Student: The target is a bacterial HTH hxlR-type domain-containing protein.

Target sequence: MATPKPGMPVRGSRSGRPIMALLDLLGRRWVMRIIWELRAEALTFRALRARCEDMSPTVLNQRLHDLRDAGIIDSAEEGGYALSVLGAGLLESMGPLLHWSEKWQRALSKEKI

Starting nanobody sequence: EVQLLESGGGEVQPGGSLRLSCAASGFTIRSGAVSWYRQAPGKQREWVSTIYHKGETKYAESVKGRFTISRDNAKNTLYLQMSSLRAEDTAVYYCARYNPKTTSLNLDYLFVWGQGTLVTVKP

The predicted pose of the binder on its target:
């Protein structure tokens, strides 16, 4: 299965609009979690598996390939994987959306703090 | 325990220069992205600059060309070289990295912060 990239046909956009390619990539199982777990530091394959509930090595290899092919992660010089500048920028850009999602949860739960 | 300790703040004249330092402990500063933020009196904390794992750097538009972020991996220390300082650069400067132990998206908990160092640019 090819890595979603801007300009390629993806779910919800035959013209390959960049936002739809991004949503298709982020919607793959474990992709968002891997990006999140790499937020603070480079992690080895083994460490990343452990943080992702011991995801199968085959699945993790596939996701790391997809993320590297999309330019979101790099190999770390000391071994392992780290967010690229592009990948770190993606995580930073998600901040307002993540904040909104918490507001959304509170609105639906009507819970007092 | 991850800790960050800023130093190097002080008073300078407009056009002057300062070098801020951030000593890191409990993690390797090379291992991930580390950033400078600043907070002027009565304003929200704002992003200033980031250095990424492979050494790439990015800057807020307001400081481009005047500030340089760098690190010394042997000393586990982050730096901010500030030049051509202006009155609007007056702020408490903080270094920060993502907090590996929190799921909170509140800025106060999303990052591990230092205590800050005050930079005052006098008229």

All structures and effects on binding discussed here are computed, and however plausible, none has been measured.

What does G32M, in the nanobody's CDR1, do?

Tutor: Predicted affinity is lower, so the starting design remains the baseline. Gly32 only grazes target Ala40 and Glu41, and with methionine there the nanobody cannot be placed reliably on the target. A long side chain may not fit where glycine has just a hydrogen.

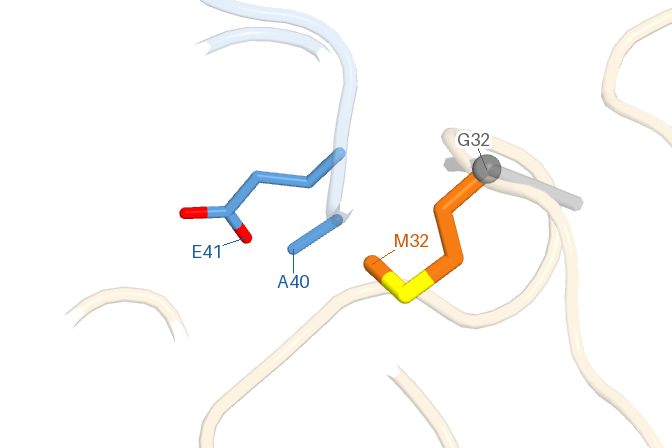
G32M beside target Ala40 and Glu41, with the old residue in gray, the new side chain in orange and target residues in blue. Dashes in these pictures mark polar contacts in a single prediction; the text goes by what most predictions agree on, which may be fewer bonds.

Student: What about K54R, in CDR2?

Tutor: Predicted binding is essentially unchanged, and Lys54 stays. The lysine rests against target Asp74 and forms a salt bridge with it. Arginine keeps the packing but trades the salt bridge for a hydrogen bond to the backbone of target Ser75, apparently an even exchange.

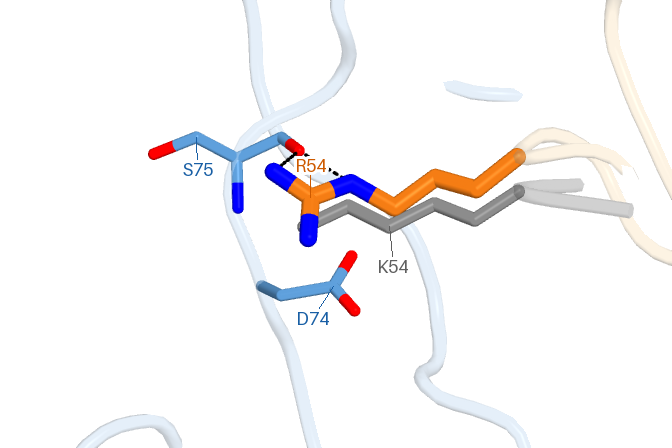
K54R with target Asp74 and Ser75.

Student: How does P100A, in CDR3, fare?

Tutor: It is predicted to stabilize the complex and becomes the baseline. Alanine keeps proline's backbone hydrogen bond to target Arg39 but gives up the packing on target Ala40, and binder Tyr52 loses its hydrogen bond to target Glu92. Those losses do not explain the gain. Perhaps the loop settles more comfortably without proline's ring restricting its backbone.

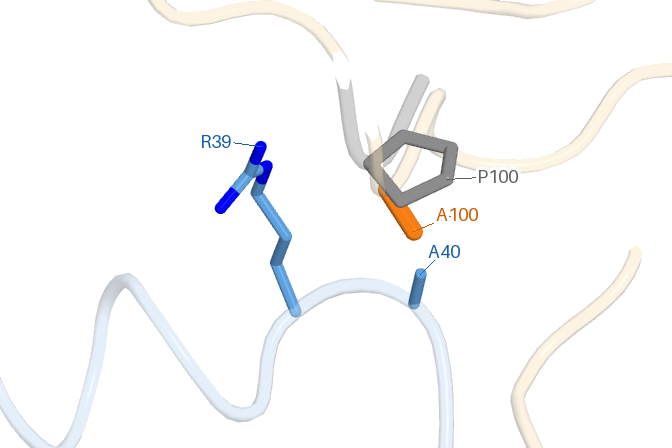
P100A with target Arg39 and Ala40.

Student: And S31R, in CDR1?

Tutor: Predicted affinity increases greatly, making S31R/P100A the baseline. Ser31 holds target Ala42 through a hydrogen bond between their backbones. Arginine preserves that bond, packs against Ala42 and adds hydrogen bonds to the target backbone at Ala42 and Gly79. Its long side chain ends in hydrogen bond donors, which probably reach carbonyls that serine cannot. Elsewhere, binder Leu105 gains contact with target His99.

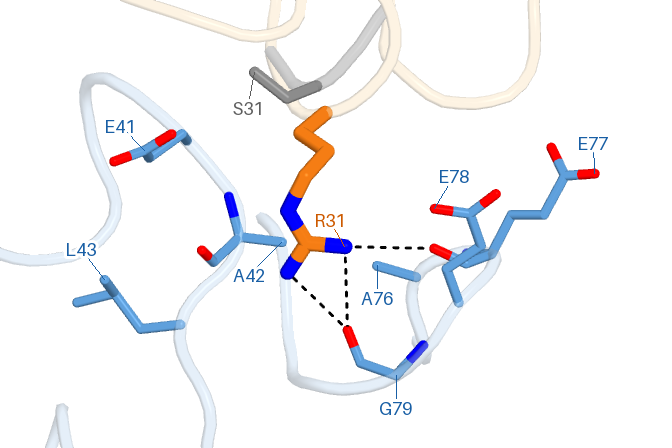
S31R with target Ala42, Gly79 and their neighbors.

Student: What happens with T102Y, in CDR3?

Tutor: Predicted affinity hardly moves, so Thr102 is retained. Both residues make a backbone hydrogen bond to target Arg39, and tyrosine also lies against target Trp36. Binder Leu107 gains packing on target Leu98, His99 and Glu102, but binder Leu105 leaves target Trp36, Leu98 and His99. The loop seems to redistribute its contacts with no net benefit.

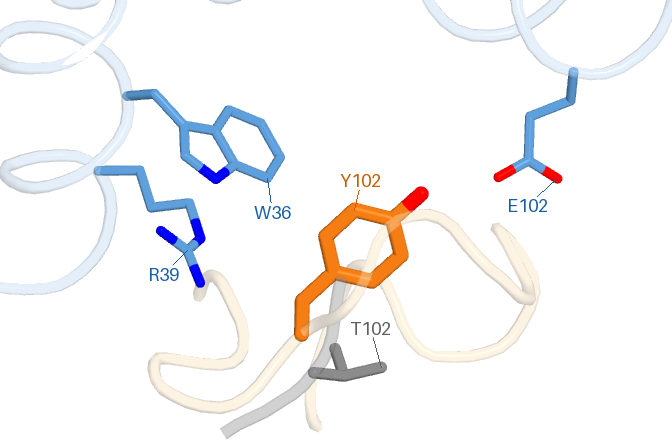
T102Y with target Trp36, Arg39 and Glu102.

Student: What does Y98D do in the same loop?

Tutor: Predicted binding is sharply reduced, and the baseline keeps Tyr98. The tyrosine packs against target Arg39, Ala40 and Leu91, whereas the aspartate mutant has no dependable modelled pose. A negative charge near an arginine might look attractive, but this patch probably needs the broad ring, which a short, charged side chain cannot replace.

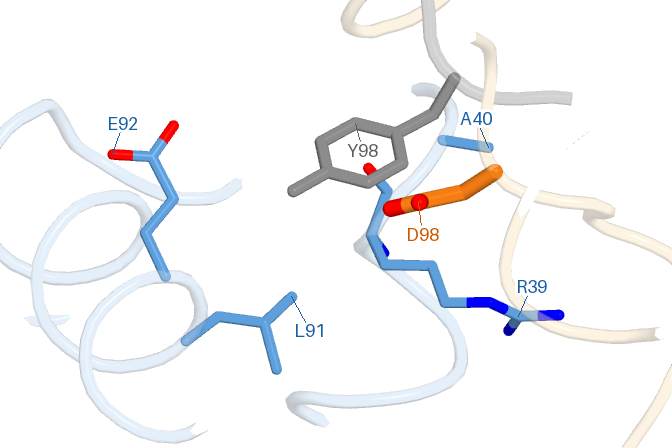
Y98D with target Arg39, Ala40, Leu91 and Glu92.

Student: Back in CDR1, what about G32H?

Tutor: This mutation is predicted to destabilize the complex severely and is dropped. Glycine's light touch on target Ala40 and Glu41 gives way to an uncertain placement of the whole binder. The rigid imidazole ring is probably too bulky for the space.

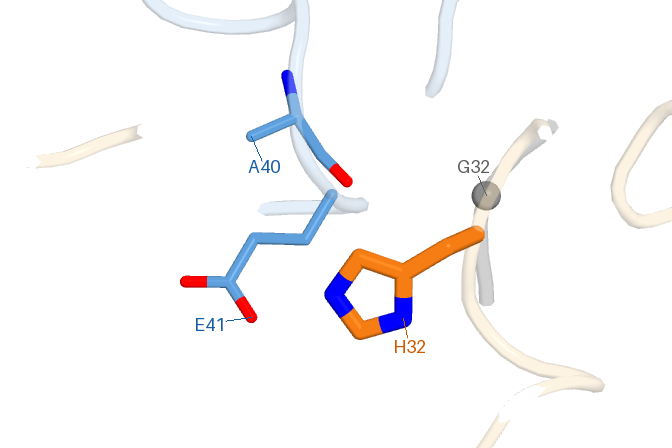
G32H with target Ala40 and Glu41.

Student: And G32K?

Tutor: Predicted affinity is far lower, so Gly32 stays. Lysine could in principle pair with target Glu41, which glycine only brushes, but no convincing bound arrangement emerges. A complementary charge seems unable to make up for the added size.

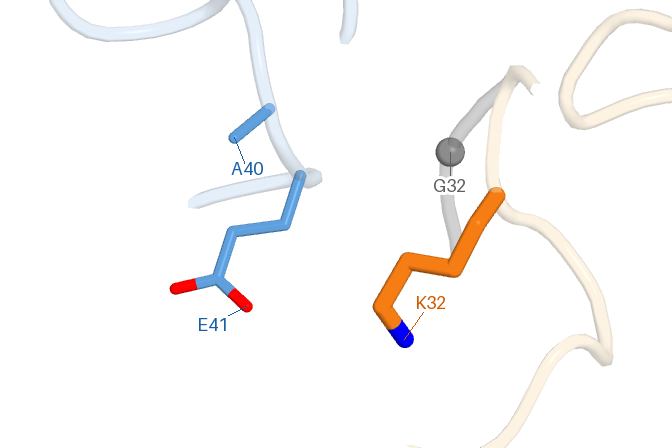
G32K with target Ala40 and Glu41.

Student: How does G32N compare with the baseline?

Tutor: Predicted affinity decreases steeply, and the mutant is set aside. Asparagine does pack against target Glu41, where glycine makes only faint contact, so the contacts alone do not explain the loss. Its amide may crowd the site or be partly buried without a hydrogen bond partner.

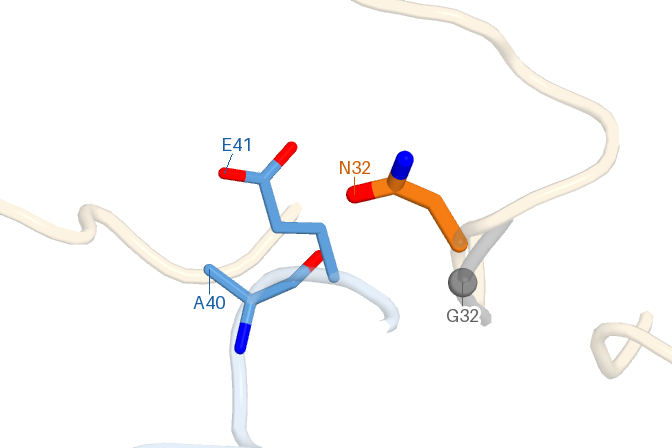
G32N with target Ala40 and Glu41.

Student: What comes of A100S, in CDR3?

Tutor: Predicted binding is about the same, and Ala100 remains. Alanine's backbone hydrogen bond to target Arg39 is replaced by glancing contacts with target Arg39, Ala40 and Arg51. The position appears to tolerate either small residue, even without that bond.

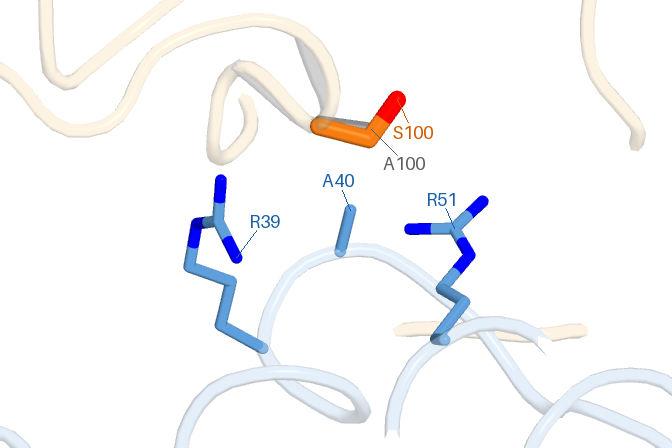
A100S with target Arg39, Ala40 and Arg51.

Student: What about R31L, in CDR1?

Tutor: Predicted affinity is much lower, so Arg31 is kept. Leucine retains the bond between its backbone and that of target Ala42, but loses arginine's packing there and its additional hydrogen bonds to target Ala42 and Gly79. Binder His53 also loses a hydrogen bond to target Asp74, and binder Leu105 parts from target His99. Hydrophobic bulk appears to be no substitute for arginine's reach and polar tip.

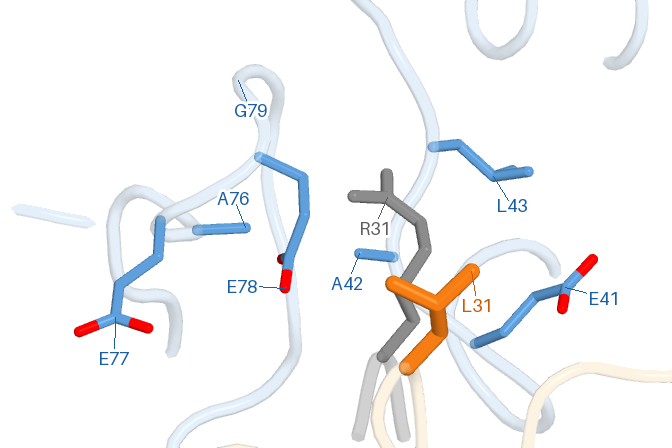
R31L with target Ala42, Gly79 and their neighbors.

Student: And next door, R30Q?

Tutor: There is little change in predicted affinity, and Arg30 stays. In the baseline it forms a salt bridge with target Glu78, while glutamine instead hydrogen bonds to target Glu77. This acidic loop seems to accept a neutral polar partner about as readily as a charged one.

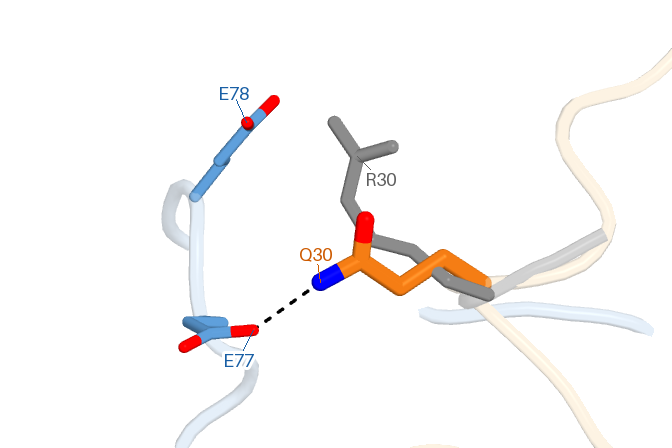
R30Q with target Glu77 and Glu78.

Student: How does Y52I, in CDR2, turn out?

Tutor: Predicted binding is reduced, so the baseline stands. Tyr52 lies against Val85 and Ala88 on a target helix, whereas isoleucine touches target Ser84 and Val85 and misses Ala88. Binder His53 gains a hydrogen bond to the backbone of target Leu83. Binder Leu107 picks up target His99, while binder Leu105 loses that residue and target Glu102. The shorter, branched side chain probably covers the helix less well, though these other shifts may contribute.

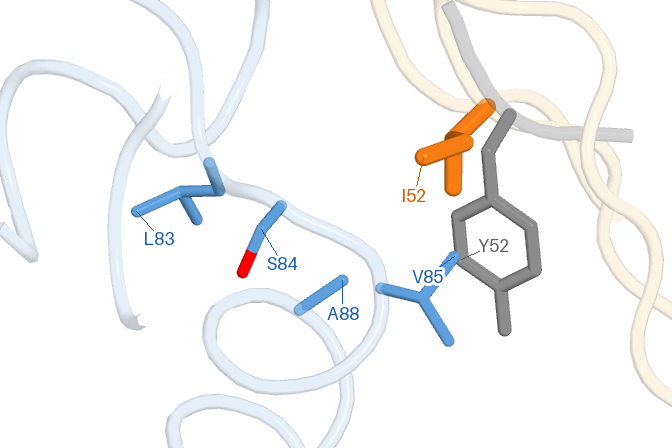
Y52I with target Leu83, Ser84, Val85 and Ala88.

Student: What about Y52P?

Tutor: It is predicted to destabilize the complex greatly, and Tyr52 stays. Proline gives up the packing on target Val85 and Ala88 and finds no lasting contact of its own. Target Asp74 also loses its hydrogen bond with binder His53, along with its packing and salt bridge with binder Lys54. Proline may distort CDR2, spreading the damage to its neighbors.

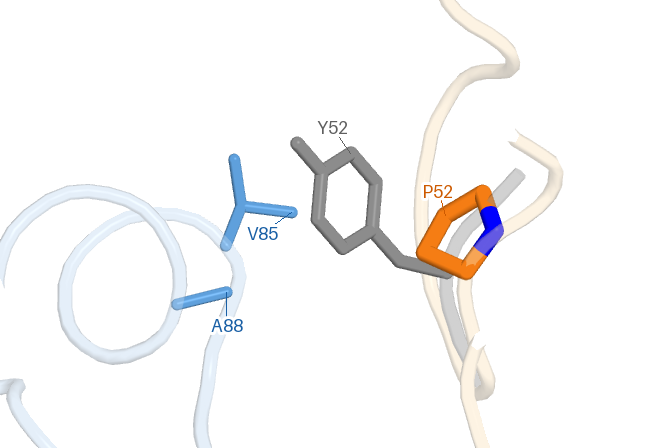
Y52P with target Val85 and Ala88.

Student: What does G32A do, in CDR1?

Tutor: Predicted binding is improved, and S31R/G32A/P100A becomes the baseline. Alanine packs against target Glu41, which glycine hardly reaches. Binder His53 gains packing on target Asp74, as does binder Arg97 on target Ala40. Against that, binder Leu110 leaves target Trp36, and binder Glu56 comes near the similarly charged target Asp74. A methyl group plausibly fills a gap too small for methionine, histidine, lysine or asparagine.

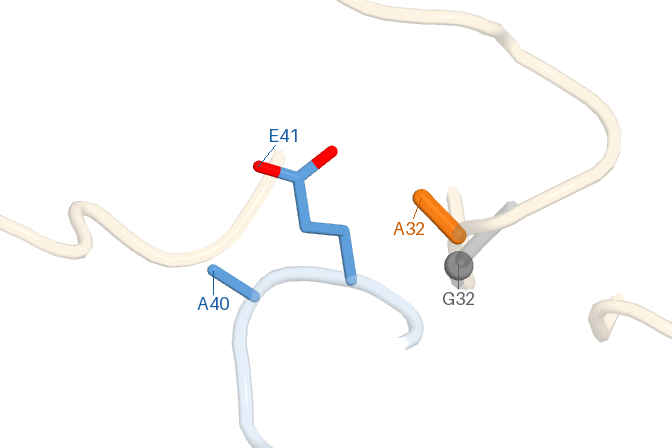
G32A with target Ala40 and Glu41.

Student: And L105G, in CDR3?

Tutor: Predicted affinity stays roughly level, so Leu105 is retained. Its packing on target Leu98 and His99 disappears, and glycine merely skims target Glu102. However, binder Leu107 now meets target Leu98 and Glu102, and binder Thr102 packs against target Trp36 while losing its backbone bond to target Arg39. Binder Glu56 also ceases to sit close to target Asp74. These adjustments may offset the missing leucine.

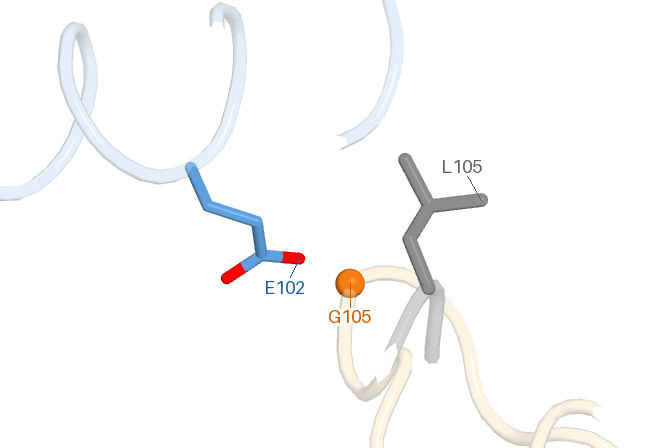
L105G near target Glu102, with the old binder superimposed on the new pose.

Student: What happens with A100P on this baseline?

Tutor: Predicted affinity decreases, and Ala100 stays. Here alanine's backbone hydrogen bonds to target Arg39 and Arg51. Proline keeps the Arg39 bond and packs against target Ala40, but loses Arg51. This agrees with P100A and suggests that proline's constraint on the loop costs more than its packing returns.

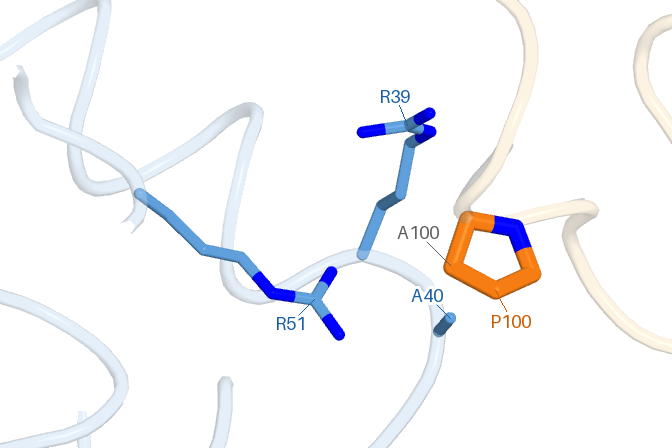
A100P with target Arg39, Ala40 and Arg51.

Student: What about the neighboring mutation K101Q?

Tutor: Predicted binding is effectively unchanged, and Lys101 remains. Lysine and glutamine both make only marginal contact with target Arg39, so this side chain probably contributes little to the interface.

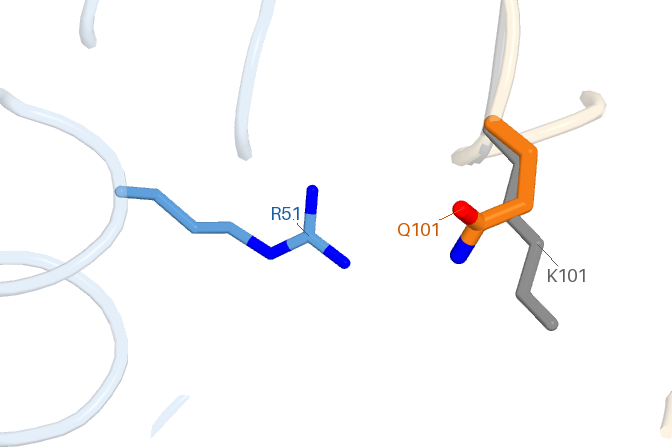
K101Q with target Arg51.

Student: Which design comes out best overall?

Tutor: S31R/G32A/P100A, whose predicted affinity is far higher than that of the starting nanobody and whose interface is modelled with confidence.

Its sequence is: EVQLLESGGGEVQPGGSLRLSCAASGFTIRRAAVSWYRQAPGKQREWVSTIYHKGETKYAESVKGRFTISRDNAKNTLYLQMSSLRAEDTAVYYCARYNAKTTSLNLDYLFVWGQGTLVTVKP

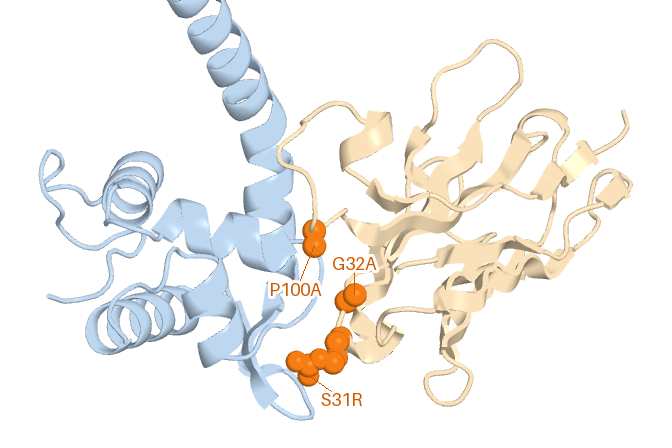
The whole final complex, with the target in pale blue, the binder in pale orange and the side chains changed by S31R/G32A/P100A as orange spheres.

Student: So what does this target want from a binder?

Tutor: In CDR1, the predictions favor arginine at position 31, reaching the target backbone at Ala42 and Gly79, and alanine at 32, fitting against target Glu41. They favor tyrosine at both 52 and 98, the first covering target Val85 and Ala88 and the second target Arg39, Ala40 and Leu91. Binder His53 and Lys54 engage target Asp74, while the CDR3 backbone bonds to target Arg39 and does best with a small residue, alanine or serine, at 100.

Binder positions 30, 54, 101, 102 and 105 look more forgiving, though each is judged on a single substitution. The predictions argue against side chains larger than alanine at 32, serine or leucine at 31, replacing the rings at 52 and 98 with shorter side chains, and proline at 52 or 100.